# Fitting a nanobody to a helical face of an SMI1-KNR4 protein

This site on the Burkholderiales SMI1-KNR4 cell-wall protein poses a mixed chemical problem. Alanines, an isoleucine and a phenylalanine lie among charged side chains, so a binder must cover nonpolar surface without burying charges unpaired. All structures and binding effects here are computed, not measured.

Target sequence: MPSIRDLAEKHPELLRGDRKETEDRLSAVEKALDVRLPPDVRWLLLECGYGAVHAVSNIQQSIDDTFRFRASAGLDPRYVVLDDKGDAGVVLLDTSDESGPVVWADWRSAGLLHTGTGDSELFKSFSAWVEDRILDLGDE

Starting nanobody: QVQLVESGGGLVRTGGSLRLSCAASGSDLDFVVRKWYRQAPGLQREWIATISSKGAVVYASSVEGRFTGSRENEETVYLYLNNLEPEDTAVYYCEVFNYEEPEDYWGQGTQVTVSS

The predicted pose of the binder on its target:
């Protein structure tokens, strides 16, 4: 399994964006959501920012989306919403595991993930999620 | 520079209600969330609610169902304290931090005292 650094080296035009996060902004996100971001997520946002693959859509928007799902859908506090795609689903980062697994689930299932019910797709690590996004764009 | 003013505390009887407010002011700050805490005598500060910039609210289990948070605007949030009990006696604090520099800003607190 390629590391997040390997993926960024192989696909700089897809992963490296113009806007990078800072340690202070990521710490503000962690404090707001009461989570620790997995290392690969932090690394990508600090070193690469928001590239064309859209593995993380907007970490500041993630604060609002995550609170909305916690408040209205019963989302377990360990999850962070990486991208709310509406009818296409919601992309959730599991912060309880350092590898940063990602779940792409129907929005109606967001509060039920720990029960094992509902339609979802699991990416066993954040780097697996990023690799999937690269493949979706049809690049290598 | 951020300035926070909590208000609305006071003395109430068991079963009573209060509305606390937290007004934040300061130029050029992008506030992330607003958090309410309380500290009873001899105890550690306890988180009780978080209000997002879009008005979503999450609560600690100890107050869920009795307390209600709301956001009036970017500067002002409220915490409605209902069905108060003597155990709710505490100084209530509001916290805000800016997205660019996650240093905590706290008000002076507002005293809530619930009598039997």
């Amino acid at each position: 399994m390629p590391s997040i650094r390997d993926l960024a080296e192989k696909h700089p035009e897809l992963l490296r964006g113009d806007r990078k996060e800072t340690e202070d902004r990521l710490s503000a996100v962690e404090k707001a959501l009461d989570v620790r971001l997995p290392p690969d997520v932090r690394w990508l946002l600090l070193e690469c920012g928001y590239g064309a693959v859209h593995a993380v859509s907007n970490i500041q928007q993630s604060i609002d989306d995550t609170f909305r799902f916690r408040a209205s859908a019963g989302l377990d506090p360990r999850y962070v919403v990486l991208d709310d795609k509406g009818d296409a689903g919601v992309v959730l980062l599991d912060t309880s595991d350092e590898s940063g697994p990602v779940v792409w689930a129907d929005w109606r299932s967001a509060g039920l993930l720990h029960t094992g019910t509902g339609d979802s797709e699991l990416f066993k690590s954040f780097s697996a999620w990023v690799e999937d996004r690269i493949l979706d764009l049809g690049d290598e | 520079q951020v300035q926070l003013v909590e208000s609305g505390g006071g003395l109430v009887r068991t079963g009573g209600s209060l509305r606390l407010s937290c007004a934040a002011s300061g130029s050029d700050l992008d506030f992330v969330v607003r958090k309410w805490y309380r500290q009873a005598p001899g105890l550690q500060r306890e988180w009780i609610a978080t209000i997002s910039s879009k008005g979503a609210v999450v609560y600690a289990s100890s107050v869920e169902g009795r307390f209600t948070g709301s956001r009036e605007n970017e500067e002002t949030v409220y915490l409605y304290l209902n069905n108060l009990e003597p155990e709710d006696t505490a100084v209530y604090y509001c916290e805000v931090f800016n997205y660019e520099e996650p240093e905590d800003y706290w008000g002076q607190g507002t005293q809530v005292t619930v009598s039997s």

Numbering is sequential along each chain and follows no antibody scheme. Swaps are always in the binder, and each variant is compared with the template, the best design so far.

## CDR2 and CDR3 on the helices

V58N replaces a CDR2 valine resting against target Phe67, Arg70 and Ala71. The variant's predicted affinity decreases. Asn58 keeps the first two contacts and hydrogen-bonds to the Phe67 backbone, but loses Ala71. The bond may not repay the cost of stripping water from the amide.

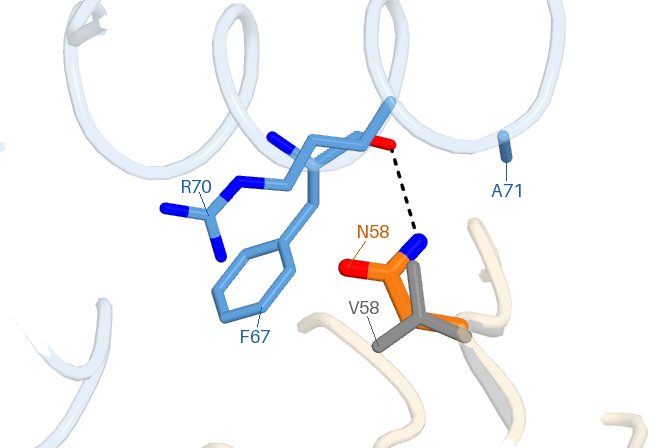
V58N beside target Phe67, Arg70 and Ala71, with the old side chain gray, the new one orange and target residues blue. Only one of the repeated predictions is pictured each time, with dashes for its possible hydrogen bonds; the discussion ignores those that don't recur across predictions.

T50Y+S53K+A56D+P102D alters CDR2's Thr50 and Ala56, both against target Phe67, and Ser53, hydrogen-bonded to target Asp64, along with CDR3's Pro102, against target Asp24 and Ala28. Under these swaps, modelled binding is far worse. No reliable binding geometry emerges. Repulsion between the new Asp102 and target Asp24 is one possible cause among several.

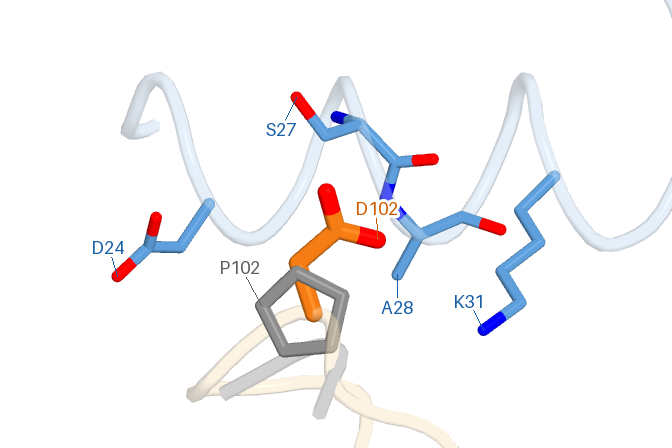
P102D overlaid on the template's pose, with target Asp24, Ser27, Ala28 and Lys31.

P102V changes only that proline over target Asp24 and Ala28. Compared with the template, this binder shows a gain in predicted affinity, and it becomes the new template. Val102 touches just Ala28, while binder Tyr99 gains a hydrogen bond to target Asp64. Removing proline's backbone constraint may let the loop settle.

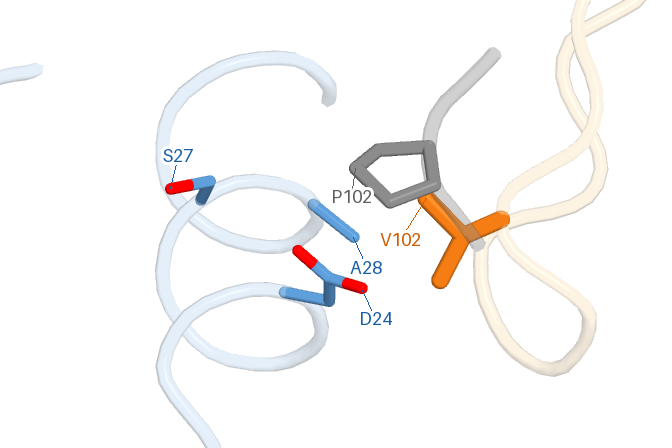
P102V beside target Asp24, Ser27 and Ala28.

T50I replaces the threonine against target Phe67. The mutant should bind far less avidly than the template. Its placement is uncertain, so contacts cannot show whether the added bulk or the missing hydroxyl matters.

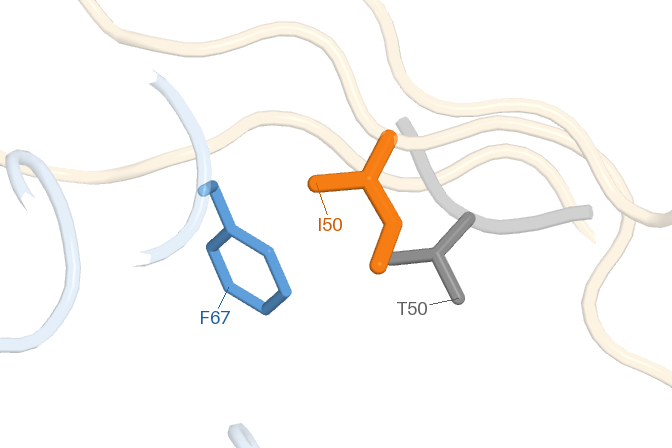
T50I beside target Phe67.

F97K+E100D changes two CDR3 residues: Phe97, which covers target Ala28, Lys31 and Ala32, and Glu100, which grazes target Arg25 and Gln60. Predicted binding deteriorates sharply, with no well-defined complex. Trading a ring for a positive charge beside target Lys31 is a plausible cause, though that swap is not isolated.

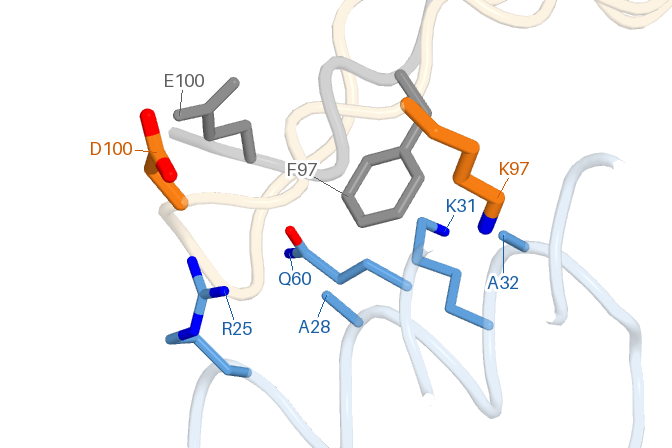
F97K+E100D overlaid on the template's pose, with target Arg25, Ala28, Lys31, Ala32 and Gln60.

N98H alters a CDR3 asparagine with no consistent target contact. The variant's computed affinity decreases greatly. His98 has no consistent partner either, so contacts do not explain the loss; the asparagine may help shape the loop.

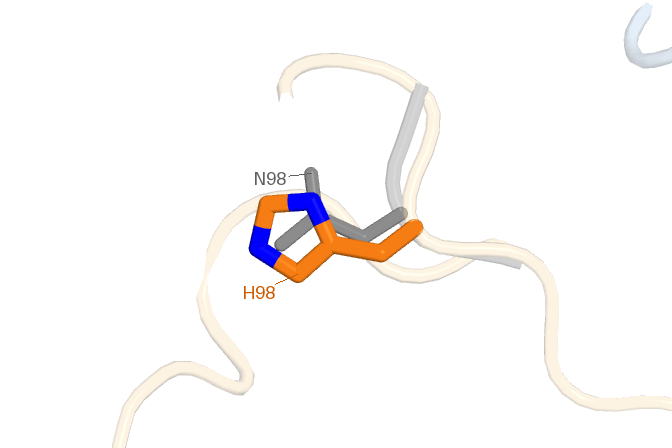
N98H, with no target residue near enough to draw.

T50E+E95D+F97W+D104E changes Thr50 on target Phe67, Phe97 on the patch around target Ala28, and CDR3's Glu95 and Asp104, both salt-bridged to target Lys31. With these swaps, expected binding is much worse, and the binder finds no dependable position. Salt bridges depend on reach as well as charge, but the larger ring or the new acid could equally be responsible.

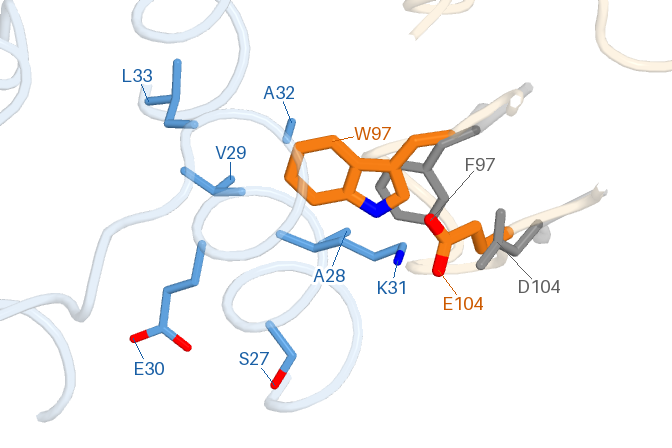
F97W+D104E overlaid on the template's pose, with target residues Ser27 through Leu33.

V102F puts an aromatic ring where valine meets target Ala28. Relative to the template, this binder shows a large loss of predicted affinity. No clear docking arrangement remains, perhaps because the ring is too bulky to fit against the helix.

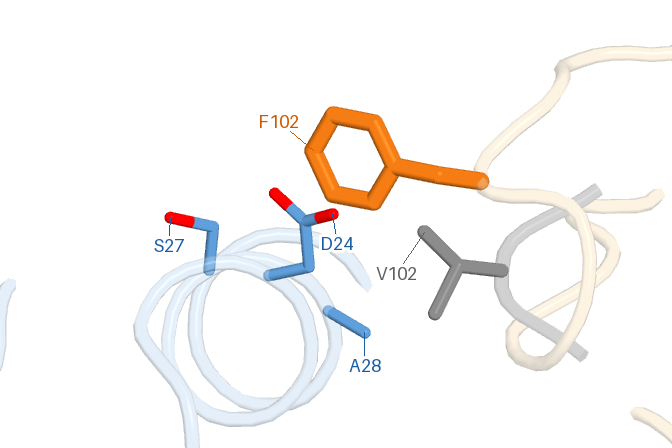
V102F overlaid on the template's pose, with target Asp24, Ser27 and Ala28.

## The flanks of the interface

F31Y+R34W+V57A+V58S changes CDR1's Phe31 and Arg34, neither in regular target contact, and CDR2's Val57 and Val58, which respectively graze and press against target Ala71. The mutant should bind more avidly than the template, and all four swaps carry forward.

Binder Tyr31 brushes target Asp64 and Ser58 meets target Pro77, while binder Trp34 and Ala57 have no consistent partners. Target Asp34 gains contact with binder Trp47 and a hydrogen bond from binder Thr50, which leaves target Phe67. Binder Lys35 now leans on target Lys31, and binder Ser53 and Lys54 lose their hold on target Asp64. This redistribution may explain the gain, but no single swap can be credited.

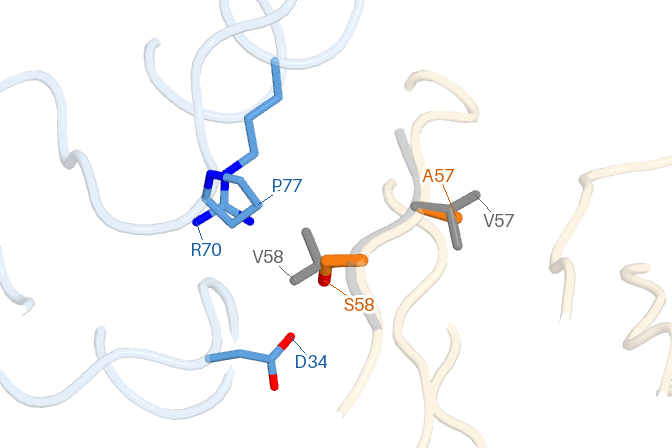
V58S+V57A with target Asp34, Arg70 and Pro77, the old binder overlaid on the new pose.

A56Q+V102I enlarges Ala56, now against target Arg70 and Ala71, and Val102, on target Ala28. Modelled binding improves, making this the template. Gln56 keeps the same partners, whereas Ile102 spans target Asp24, Arg25 and Ala28. That wider coverage is a plausible reason, although neither swap is made alone.

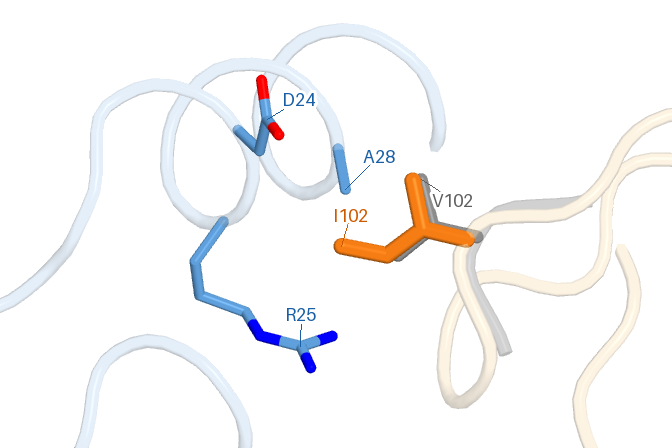
V102I beside target Asp24, Arg25 and Ala28.

F97S+I102V shrinks Phe97, over target Ala28, Lys31 and Ala32, and Ile102, over target Asp24, Arg25 and Ala28. The variant's predicted affinity drops steeply, and its docking is unresolved. Since valine serves at 102 in earlier templates, suspicion falls mainly on the missing ring.

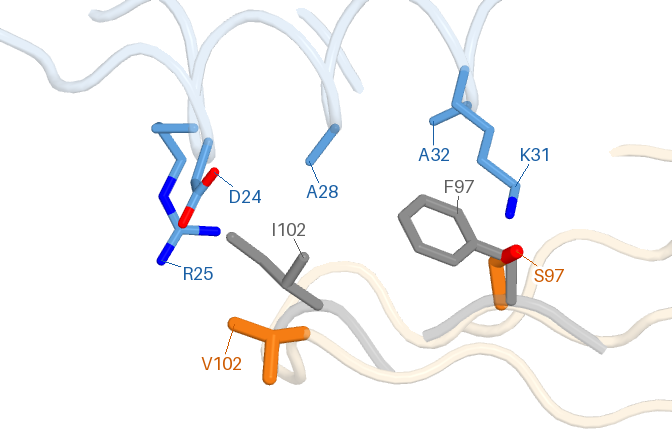
F97S+I102V overlaid on the template's pose, with target Asp24, Arg25, Ala28, Lys31 and Ala32.

Q56D puts an acid where glutamine meets target Arg70 and Ala71. Under this swap, computed binding is essentially unaffected, and the template keeps Gln56. Asp56 touches the same pair without a salt bridge to the arginine, suggesting that charge adds little here.

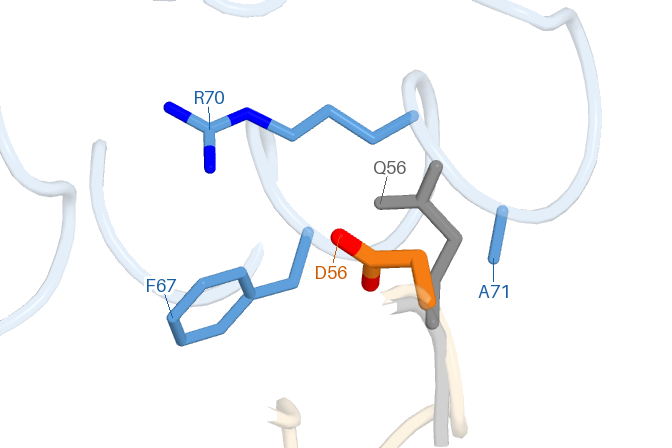
Q56D beside target Phe67, Arg70 and Ala71.

## Contacts around target Phe67, Asp34 and Ala28

K35E+S53W+K54V+Y99H spans all three loops. CDR1's Lys35 hydrogen-bonds to the target's Lys31 backbone and salt-bridges its Asp34. Binder Ser53 grazes target Asp64 and Phe67, and binder Lys54 lies against that ring. Binder Tyr99 contacts target Ala32, Ile63, Asp64 and Phe67, hydrogen-bonding to Asp64 and, through backbone, to target Arg25 and Gln60. Compared with the template, this binder shows a severe loss of predicted affinity. It has no trustworthy placement; an acid facing target Asp34 and the loss of tyrosine's reach could both contribute.

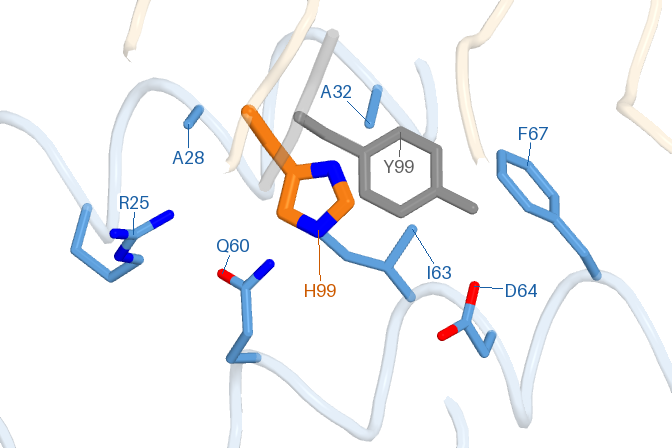
Y99H overlaid on the template's pose, with target residues including Ala32, Ile63, Asp64 and Phe67.

S58V+I102A changes Ser58, now only skimming target Asp34, and trims Ile102 over target Asp24, Arg25 and Ala28. The mutant should bind much less avidly than the template. Ala102 has no lasting contact. CDR2 gains contacts: Val58 with target Phe67 and Arg70, Thr50 with target Phe67, Gln56 with target Arg68, and a Lys54 salt bridge to target Asp64. However, binder Trp47 and Thr50 release target Asp34, and binder Lys35 stops leaning on target Lys31. The losses apparently outweigh the gains.

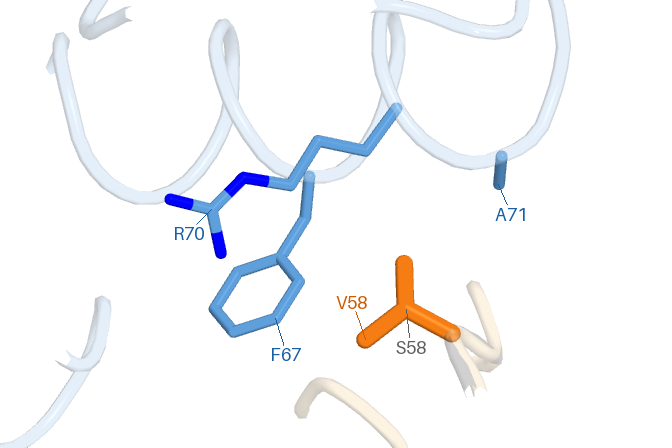
S58V with target Phe67, Arg70 and Ala71, the old binder overlaid on the new pose.

K35Q+K54L removes two lysines, the first engaging target Lys31 and Asp34, the second target Phe67. Predicted binding deteriorates greatly. The binder shifts, Leu54 meets target Phe67 and Arg68, Gln35 hardly reaches target Lys31, and binder Thr50 loses its bond to target Asp34. Disruption of this polar network is the likely cost.

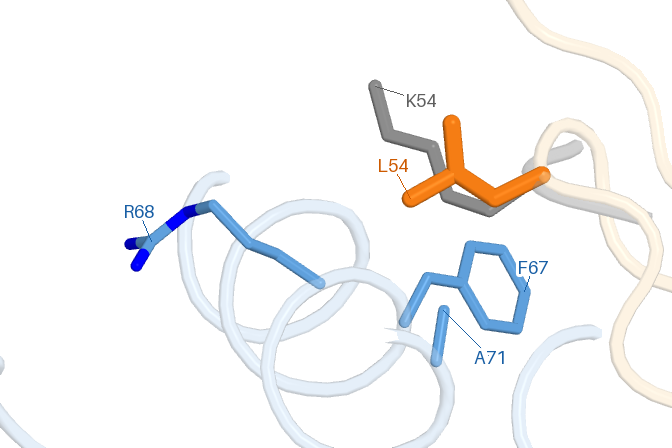
K54L beside target Phe67, Arg68 and Ala71.

Q56A+I102A shortens Gln56, on target Arg70 and Ala71, and Ile102, on target Asp24, Arg25 and Ala28. The variant's modelled affinity decreases sharply. Ala56 meets target Phe67, Ala102 loses regular contact, and binder Tyr99 and Glu100 lose their backbone hydrogen bonds to target Arg25. Earlier templates tolerate Ala56, so the truncation at 102 seems the likelier cause.

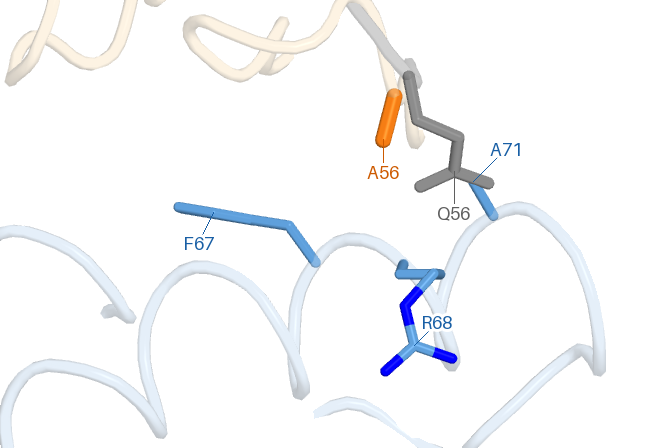
Q56A with target Phe67, Arg68 and Ala71, the old binder overlaid on the new pose.

V33A+I102T changes CDR1's Val33, against target Phe67, and the same isoleucine around target Ala28. Under this pair, expected binding is far worse. The binder docks differently, with Ala33 touching target Asp64 and making a backbone hydrogen bond to it, and Thr102 reaching only target Ala28. Reduced nonpolar coverage in both places may be responsible.

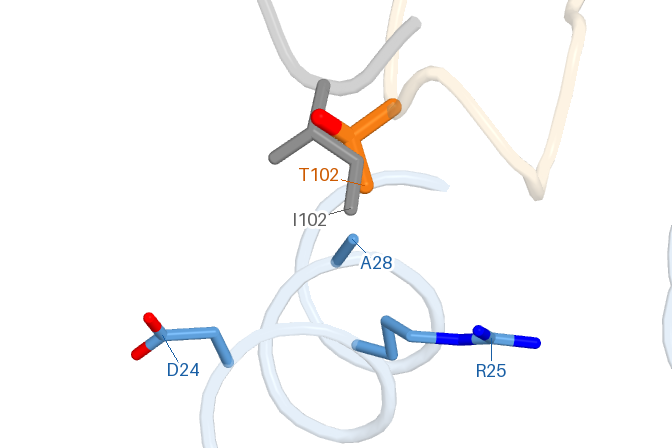
I102T beside target Asp24, Arg25 and Ala28.

K54G+Y99A+E100N+I102Q alters Lys54 on target Phe67, Tyr99 between target Ala32 and Ile63, Glu100 with its backbone bond to target Arg25, and Ile102 around target Ala28. Computed binding deteriorates severely, leaving no credible docked arrangement. Losing tyrosine's broad contact probably matters, but the effects cannot be separated.

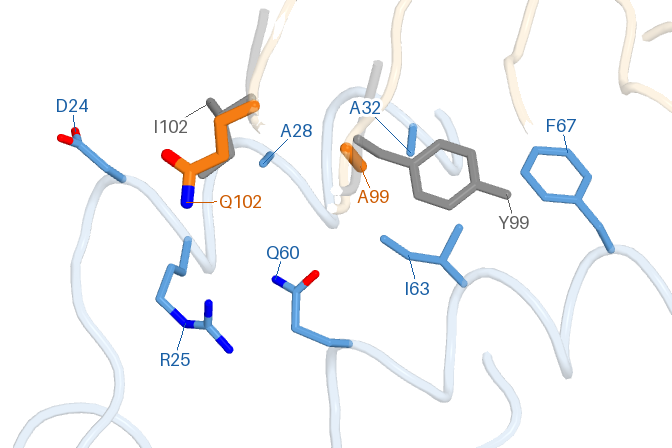
Y99A+I102Q with target residues including Arg25, Ala28, Ile63 and Phe67.

## The interface as a whole

The best design carries F31Y+R34W+A56Q+V57A+V58S+P102I. It is predicted to bind far better than the starting nanobody, through a confidently modelled interface.

Final sequence: QVQLVESGGGLVRTGGSLRLSCAASGSDLDYVVWKWYRQAPGLQREWIATISSKGQASYASSVEGRFTGSRENEETVYLYLNNLEPEDTAVYYCEVFNYEEIEDYWGQGTQVTVSS

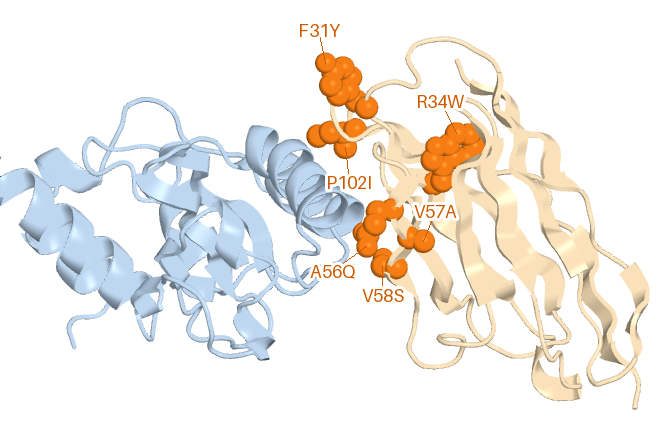
The final complex, with the target pale blue, the binder pale orange and side chains that differ from the start as orange spheres.

The predictions favor an aromatic CDR3 core, with Phe97 over target Ala28, Lys31 and Ala32, and Tyr99 reaching target Ile63, Asp64 and Phe67. Binder position 102 suits a medium, branched nonpolar side chain such as isoleucine. Binder Val33, Ser52 and Lys54 also cover target Phe67.

Around that core they favor matched polar groups: binder Glu95 and Asp104 pair with target Lys31, while binder Lys35 and Thr50, alongside Trp47, engage target Asp34. Much of this evidence comes from combined swaps, so individual contributions remain uncertain.

Binder position 56 accepts glutamine or aspartate. Single swaps argue against Phe102, Ile50, Asn58 and His98, the last despite its lack of steady target contact. Combined swaps argue against shrinking position 102, removing the charge at 35, or replacing either core aromatic residue.